The target was an unannotated protein from Actinomycetes, possibly a single domain of it.

Target sequence: MSADSPLPADPSVRRVDITELDILLPACIDMFTSEVGVSPVSGGAGAGYRARIAELIRSGRAFARVDGGRVVFKAEVGTVTEGVCQIQGVWVAPELRGRGLAEPGMAAIVGLARESIAPVVSLYVNDFNTAARKTYAAVGFEQVGTFATVLF

Starting nanobody (VHH) sequence: QVQLQESGGGLVQAGGSLRLSCTTSGLKMSAIELSWFRQAPGEEREFVGAINGRDGSTDYADSVKGRFTISRDNAKNTFYLQMNSLKTEDTAVYYCAAKIVVPYYPKDNPPYWGQGTQVTVSS

Predicted structure:
């Protein structure tokens, strides 16, 4: 059953084009560094990481809102299996966090992924990330497991 | 930069207990799997156990199940290996190793290694 998010989707969130790789990459690096603690391009890993992001774009799995040549919200689809796709790498530009971009952005990603990738949309969130869990509940995600996939 | 430091090694009697620590810096604990390995002289490095930093799930080698426990303290950026009922065959250099396990990073990424700490179990 197809279900839209109960919140209005941000109409400025769209599929990223391959010519936009260089504006997407700083957001991806910032997100990775914040989640992991090291830059994904350190130690000579930059070419490999760039190629991985390019592949997400080419496969239609990278989505973003770009304001003034700068990514302000992004997410991607990583895993697709048996009619289910998984959203990952959700990121809001640090200076715009807490201003209500996340919920409309997630609603848009759900719609775009359902249109072009898979009819069921899931994501994984750490159980200690209470703010993210509240955002995802507001968007309409339902928890179906302990640390598990949140299905939409 | 990324640094793993083991501590807590030493000399202990058979049947005794010892707790090793692995202090991490430069990596978020929720983004890694932390593994313990050991290596006795002339032997290959042997897997001891692992903990997933995100969900706390653990896995152990059969030779240590029921005697060793891996845990973590997020506030201290530290993982622990609690070793109970120690045997002389547990004598080895113990290493911690961290591997990045976020879904958007290649699964075959090389681990970061600590420098090791000696554990000697005497009879």
């Amino acid at each position: 059953m197809s279900a839209d998010s109960p919140l209005p989707a941000d109409p400025s969130v769209r599929r990223v084009d391959i010519t936009e790789l260089d504006i997407l990459l700083p957001a991806c690096i910032d997100m990775f560094t914040s989640e992991v603690g090291v830059s994904p391009v350190s130690g000579g890993a930059g070419a490999g990481y760039r190629a991985r992001i390019a592949e997400l774009i080419r496969s239609g799995r990278a989505f973003a809102r770009v304001d003034g040549g700068r990514v302000v919200f992004k997410a991607e689809v990583g895993t697709v299996t048996e009619g289910v796709c998984q959203i990952q790498g959700v990121w809001v530009a640090p200076e715009l966090r807490g201003r209500g971009l996340a919920e409309p952005g997630m609603a848009a990603i759900v719609g775009l992924a359902r249109e072009s990738i898979a009819p069921v949309v899931s994501l994984y969130v750490n159980d200690f990330n209470t703010a993210a869990r509240k955002t995802y509940a507001a968007v309409g995600f339902e928890q179906v497991g302990t640390f598990a996939t949140v299905l939409f | 930069q990324v640094q793993l430091q083991e501590s807590g090694g030493g000399l202990v009697q058979a049947g005794g207990s010892l707790r090793l620590s692995c202090t991490t810096s430069g990596l978020k604990m929720s983004a890694i799997e932390l593994s313990w390995f050991r290596q006795a002289p002339g032997e290959e490095r042997e897997f001891v156990g692992a903990i997933n930093g995100r969900d706390g799930s653990t896995d152990y080698a059969d030779s240590v199940k029921g005697r060793f426990t891996i845990s973590r303290d997020n506030a201290k950026n530290t993982f622990y290996l609690q070793m109970n009922s120690l045997k002389t065959e547990d004598t080895a250099v113990y290493y911690c190793a961290a591997k990045i396990v976020v879904p958007y990073y290649p699964k075959d990424n090389p681990p970061y290694w600590g420098q090791g700490t000696q554990v000697t179990v005497s009879s």

All structures and binding outcomes described here were computed, and none was tested by experiment.

## Variant 1: L27F

Once L27F was made in CDR1, the nanobody was predicted to bind the target more loosely. Binder L27 had rested against target V38, a loop residue, whereas the variant could not be placed reliably. The aromatic ring may have fitted this small hydrophobic contact less well than leucine. The starting design remained the current lead.

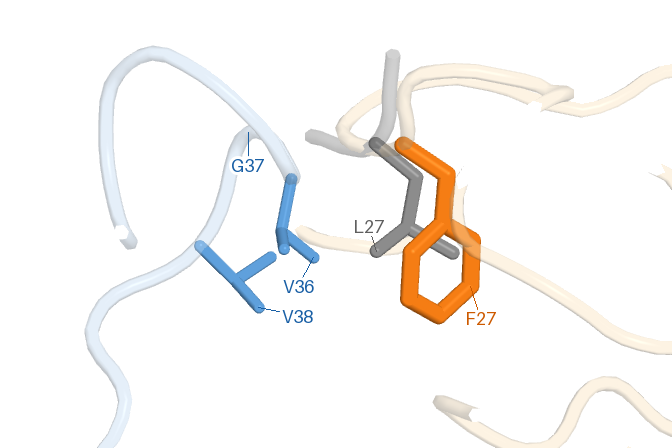
L27F beside target V36, G37 and V38, with the old side chain in gray, the new one in orange and target residues in blue. These views use one predicted model apiece and draw its polar contacts as dashes; the discussion ignores those that don't recur across predictions.

## Variant 2: G26T

Predicted binding with G26T improved. In CDR1, glycine had only grazed target V36, G37 and V38, while threonine formed a hydrogen bond to the backbone of target G37. This new bond appeared to outweigh the loss of another, between binder K28 and the backbone of target S34. G26T was carried forward.

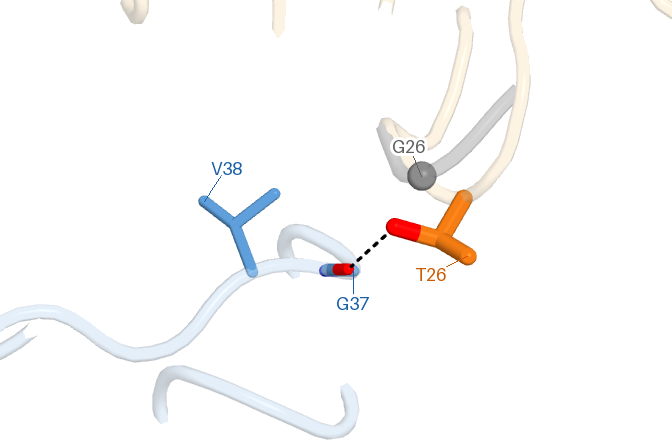
G26T with target G37 and V38.

## Variant 3: T26I and Y112N

With T26I and Y112N in place, predicted binding fell sharply. Isoleucine lacks the hydroxyl that probably linked binder T26 to target G37, and asparagine replaced a CDR3 ring that had lightly touched target V38. No dependable complex emerged, so neither explanation could be checked. The current lead was kept.

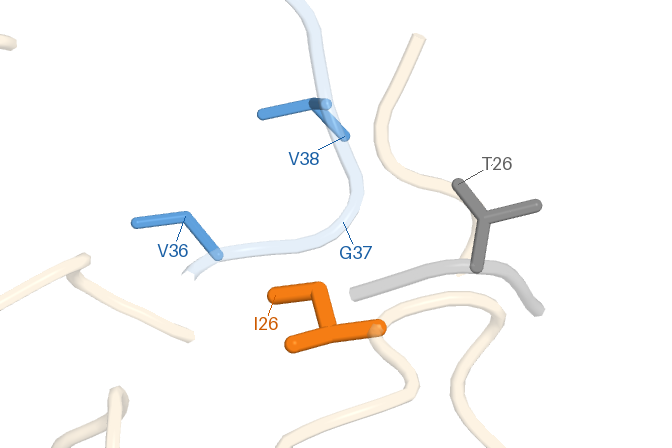
T26I overlaid on the earlier design's pose, with target V36, G37 and V38.

## Variant 4: L27V, P103I and Y112H

The complex with the L27V, P103I and Y112H variant was predicted to be far weaker than that of the current lead. Binder L27 had packed against target V38, with Y112 brushing the same residue, and P103 in CDR3 had skimmed target R52, Q86 and Q88. The variant had no reliable binding mode and was discarded. A shorter side chain at 27 or the loss of proline's backbone restraint could have contributed.

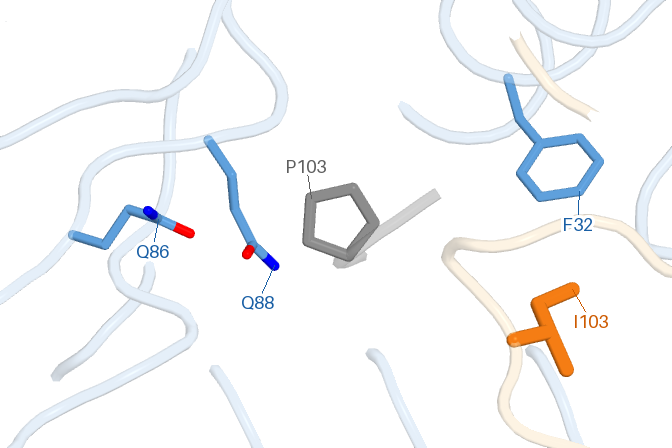
P103I superimposed on the earlier design's pose, with target F32, Q86 and Q88.

## Variant 5: Y104W

When Y104W was introduced into the current lead, predicted binding was weakened. This CDR3 tyrosine had lain against target M31 and F32 in a helix and Q88 in a strand. Tryptophan retained those partners and added target E35, so the contacts did not explain the decline. The mutation was not kept.

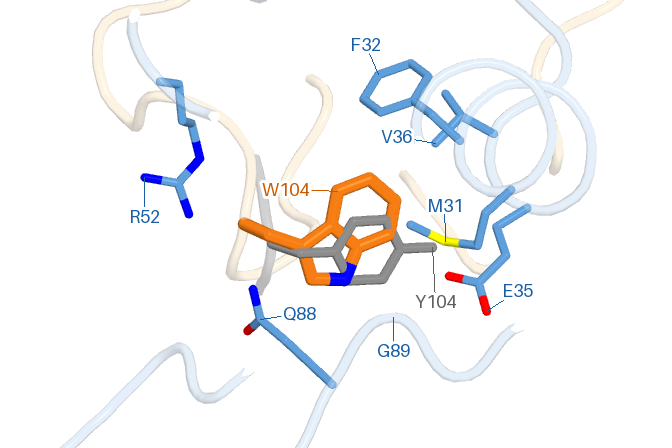
Y104W among target M31, F32, E35, V36, R52, Q88 and G89.

## Variant 6: D55W and P103L

Once it carried D55W and P103L, the nanobody was expected to bind much more loosely. D55 in CDR2 had contacted target F147, and binder P103 had made only glancing contact with target R52, Q86 and Q88. Larger hydrophobic residues might have filled out either contact, but the variant could not be positioned with confidence. It was dropped, with the share of each mutation unknown.

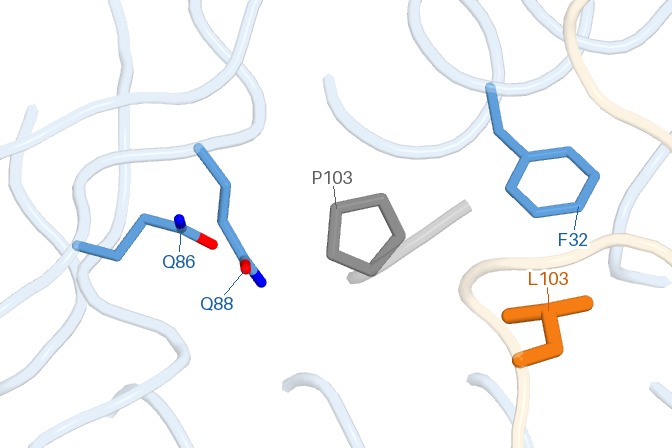
P103L laid over the earlier design's pose, with target F32, Q86 and Q88.

## Variant 7: T26G, Y104W and Y105A

Computed binding with T26G, Y104W and Y105A worsened greatly. T26G removed the threonine bonded to target G37, and Y104W repeated an unfavorable change beside target M31, F32 and Q88. Y105A also deleted a CDR3 ring that had leaned on target F32. These costs plausibly accumulated, although no trustworthy structure showed how. The current lead stood.

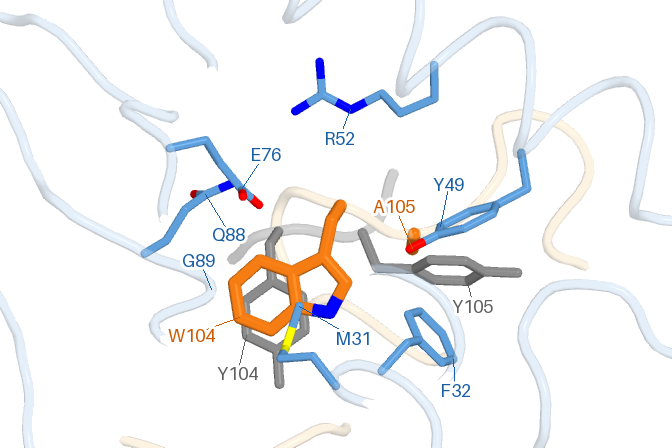
Y104W and Y105A with target M31, F32, Y49, R52, E76, Q88 and G89.

## Variant 8: T26L, K28R and P103I

With T26L, K28R and P103I in place, modelled binding dropped steeply. Binder K28 had lain along target E35 and V36, its backbone hydrogen-bonded to that of V36. Arginine preserved the charge, but leucine at 26 offered target G37 no side-chain hydrogen bond, and replacing the lightly contacting P103 may have altered the shape of CDR3. The placement was too uncertain to separate these effects, and the variant was set aside.

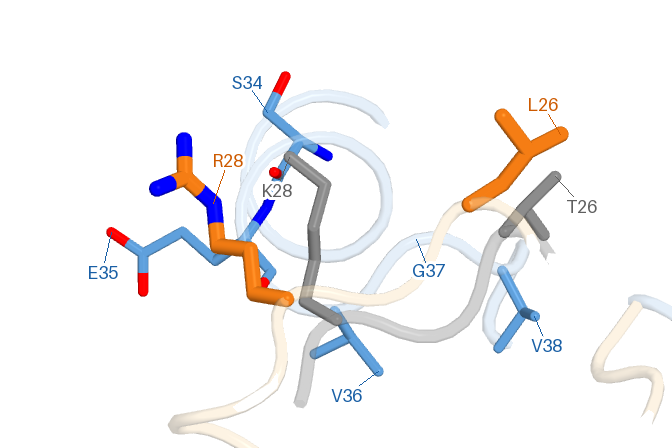
K28R and T26L overlaid on the earlier design's pose, with target S34, E35, V36, G37 and V38.

## Variant 9: I100N and V102F

The I100N and V102F variant was predicted to form a much looser complex than the current lead. In CDR3, I100 had covered target F32 and V36, and V102 had also met V36. A polar amide probably suited this hydrophobic patch poorly, but the variant gave no convincing pose, and the effect of phenylalanine was not isolated. Neither mutation was retained.

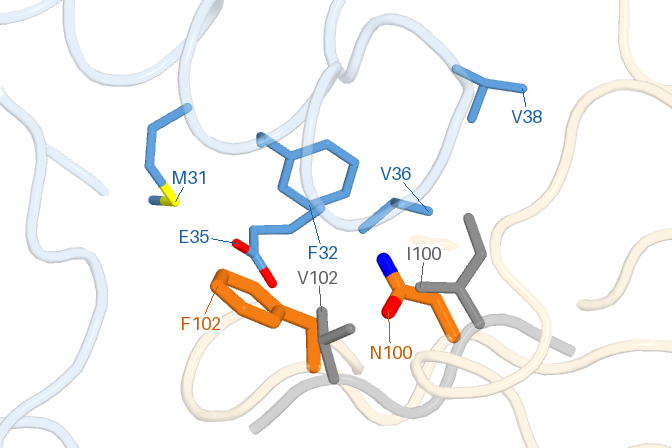
V102F and I100N with target M31, F32, E35, V36 and V38.

## Variant 10: L27H and D55Y

When L27H and D55Y were introduced, predicted binding was severely weakened. Histidine put a polar ring where binder L27 had met target V38, and tyrosine added bulk and removed a charge where binder D55 had met target F147. Either could have been disruptive, and the new contacts could not be established. The current lead was unchanged.

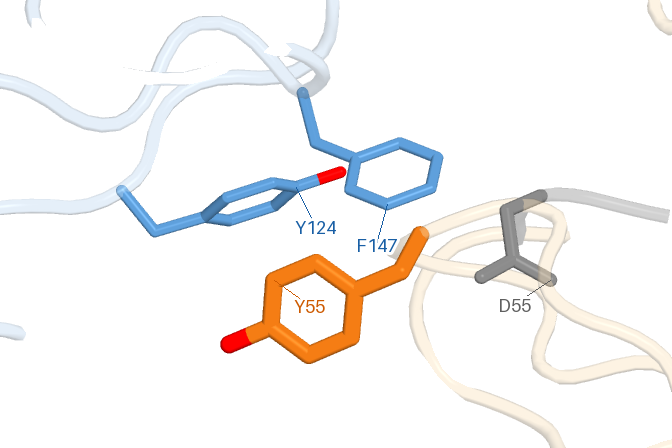
D55Y with target Y124 and F147.

## Variant 11: L27F

Once L27F was added to the T26-containing lead, the nanobody was predicted to bind more loosely. Phenylalanine still contacted target V38, but binder T26 lost its hydrogen bond to target G37, while binder K28 regained its bond to the backbone of target S34. This exchange suggested that the larger ring shifted CDR1 against the target. L27F, unfavorable in both backgrounds, was again rejected.

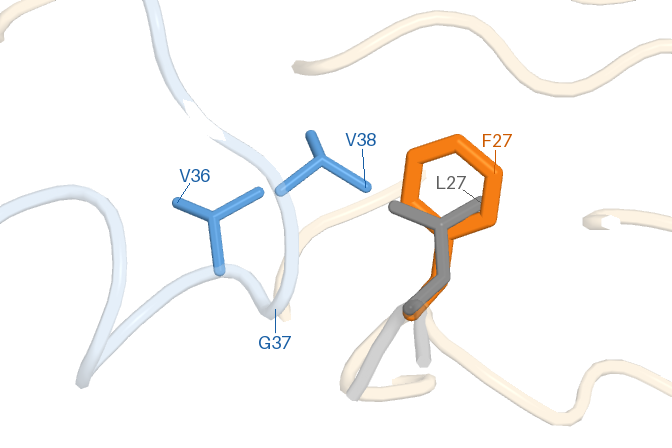
L27F with target V36, G37 and V38.

## Variant 12: L27Q and Y104V

Predicted binding with L27Q and Y104V worsened markedly. Glutamine made the partner of target V38 polar, and valine replaced the ring that had reached target M31, F32 and Q88. Hydrophobic packing may thus have suffered in both CDR1 and CDR3, though no reliable complex was available to confirm it. The variant was discarded.

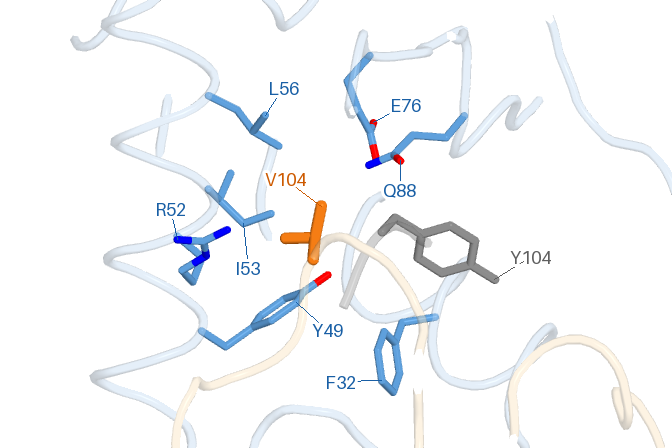
Y104V with target F32, Y49, R52, I53, L56, E76 and Q88.

## Variant 13: L27K and S30A

With L27K and S30A in place, computed binding fell far below that of the current lead. Binder S30 had only skirted target N126, whereas binder L27 had packed against target V38, so a charge at 27 seemed the likelier cause. The mutations were not tested separately, however, and the variant's placement was unresolved. Neither was kept.

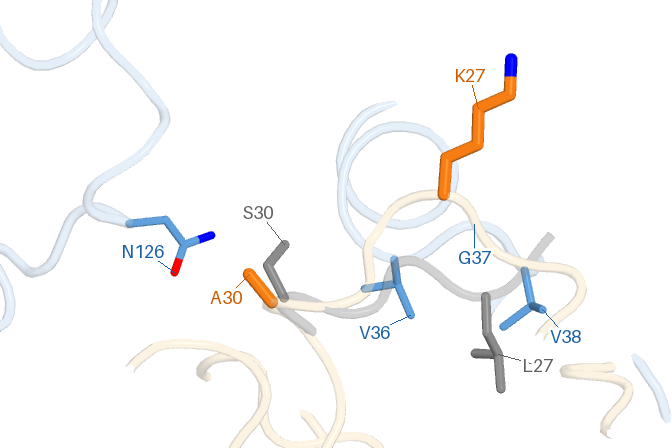
L27K and S30A superimposed on the earlier design's pose, with target V36, G37, V38 and N126.

## Variant 14: D55A and P106L

The complex with the D55A and P106L variant was predicted to be less tight than that of the current lead. Alanine at 55 still touched target F147. In CDR3, P106 had rested on target R52, but leucine met target F32 instead, and binder Y104 lost contact with target M31. The new hydrophobic contact may not have repaid those losses, although a cost from removing the aspartate remained possible. The variant was dropped.

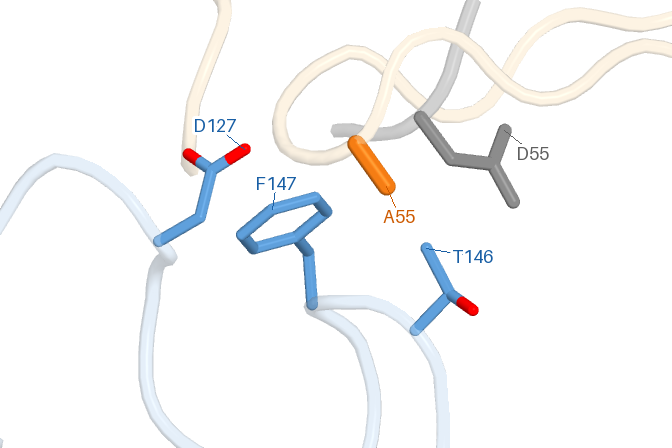
D55A with target D127, T146 and F147.

## Variant 15: S30K, V102Y and Y104L

When S30K, V102Y and Y104L were introduced, predicted binding was improved. Binder V102 had reached only target V36, whereas tyrosine spread across F32, E35 and V36 of the same helix. Leucine at 104 gave up target M31, F32 and Q88, settled against target L56 and made a backbone hydrogen bond to target R52. Binder K30 had no persistent partner in place of serine's faint contact with target N126, and binder T26 lost its bond to target G37.

The CDR3 mutations may have been complementary, with the smaller residue at 104 leaving room near target F32 for a ring at 102, but no variant isolated them. All three mutations passed into the current lead.

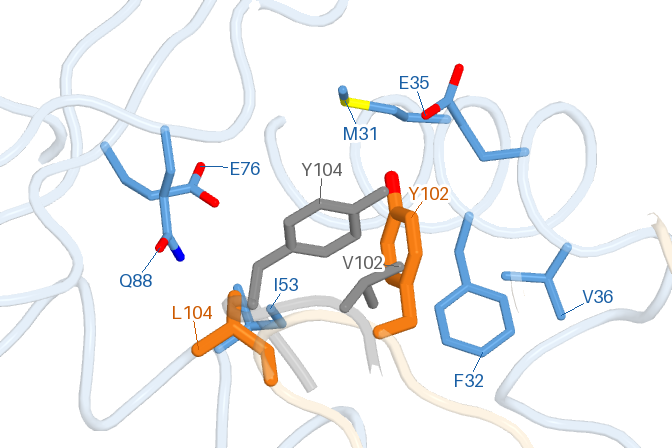
Y104L and V102Y with target M31, F32, E35, V36, I53, E76 and Q88.

## Variant 16: L27I and Y105H

Once L27I and Y105H were made, the nanobody was predicted to bind about as before. Binder position 27 moved from target V38 to V36, and position 105 traded packing against target F32 and P40 for a backbone hydrogen bond to target R52. Binder K28 left target E35 and bonded to the backbone of target S34, binder I100 gained target F32, and a backbone bond to R52 passed from binder L104 to P103. Gains and losses apparently balanced, and the current lead was retained.

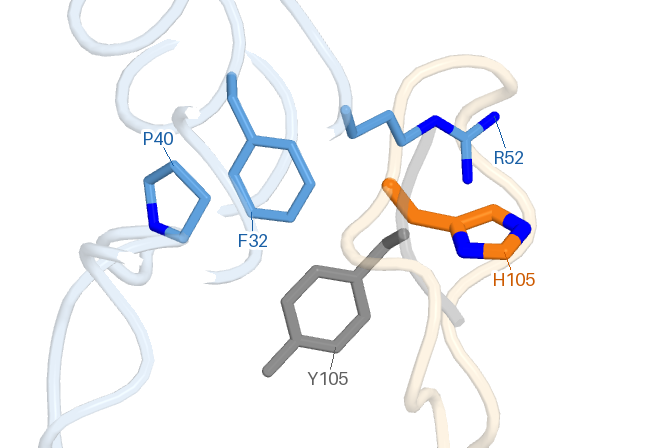
Y105H with target F32, P40 and R52.

## Variant 17: I100V and Y102G

Modelled binding with I100V and Y102G worsened greatly. Valine at 100 preserved the contact with target V36, but glycine kept none of the tyrosine's hold on target F32, E35 and V36. The nanobody shifted, and its L104 gained target Q88 while losing the backbone bond to target R52. Removal of the ring, perhaps with added loop flexibility, was the more plausible cause. The variant was not carried forward.

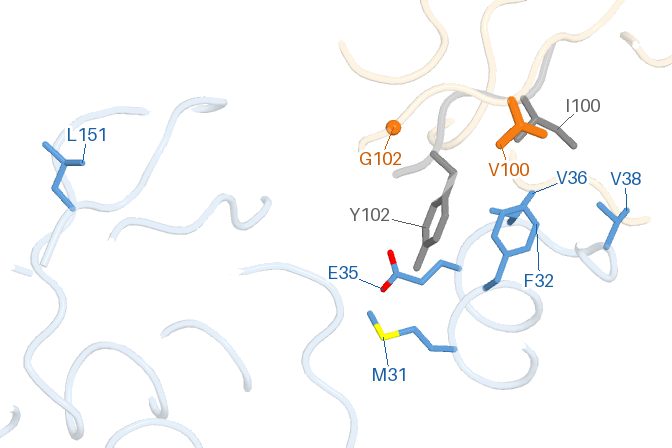
Y102G and I100V with target M31, F32, E35, V36, V38 and L151.

## Variant 18: I100V and P106D

With I100V and P106D in place, predicted binding rose. Aspartate maintained proline's packing against target R52 and added a salt bridge to its positively charged side chain. Valine at 100 contacted target F32 as well as V36. Binder T26 recovered its bond to target G37, and binder Q3 and Y112 packed against target V38, although binder L104 lost its backbone bond to R52.

The charge pairing was a likely contributor, but it was not tested alone. The presence of I100V here also supported Y102G as the main liability in variant 17. Both I100V and P106D were kept.

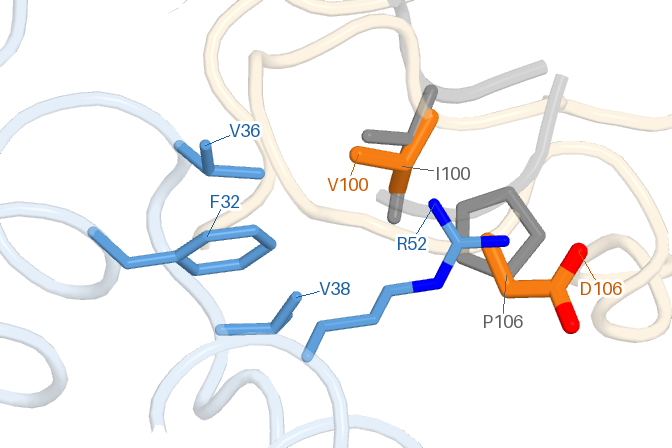
I100V and P106D with target F32, V36, V38 and R52.

## Final design and target preferences

Variant 18 was the best design overall and was predicted to bind far better than the starting nanobody. It carried G26T, S30K, I100V, V102Y, Y104L and P106D, and its interface was modelled with confidence.

Final sequence: QVQLQESGGGLVQAGGSLRLSCTTSTLKMKAIELSWFRQAPGEEREFVGAINGRDGSTDYADSVKGRFTISRDNAKNTFYLQMNSLKTEDTAVYYCAAKVVYPLYDKDNPPYWGQGTQVTVSS

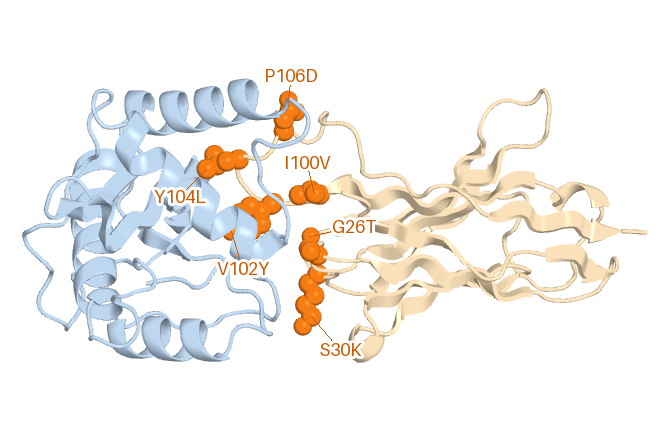
The whole final complex, with the target in pale blue, the binder in pale orange and side chains that differ from the start as orange spheres.

The predictions favored hydrophobic coverage of target F32, V36 and V38. On the binder, this meant an aliphatic residue at 100, tyrosine at 102, and leucine at 27, joined at V38 by Y112 and framework Q3. Binder Y105 covered target F32 and P40, although histidine was tolerated together with L27I. With tyrosine at 102, leucine suited position 104, where it lay against target I53 and L56.

Polar groups were favored where they had a defined partner: threonine at 26 for the backbone of target G37, the backbone of binder K28 for that of target V36, and aspartate at 106 for target R52. Binder R54 added a hydrogen bond to target Y124 and contact with F147, and binder K30 rested against target F128.

The predictions disfavored phenylalanine at binder position 27 and tryptophan at 104, each tested alone. Combined mutations argued, less directly, against polar or charged residues at 27, asparagine at 100, glycine at 102, loss of the hydroxyl at 26, large aromatics at 55 and replacement of P103.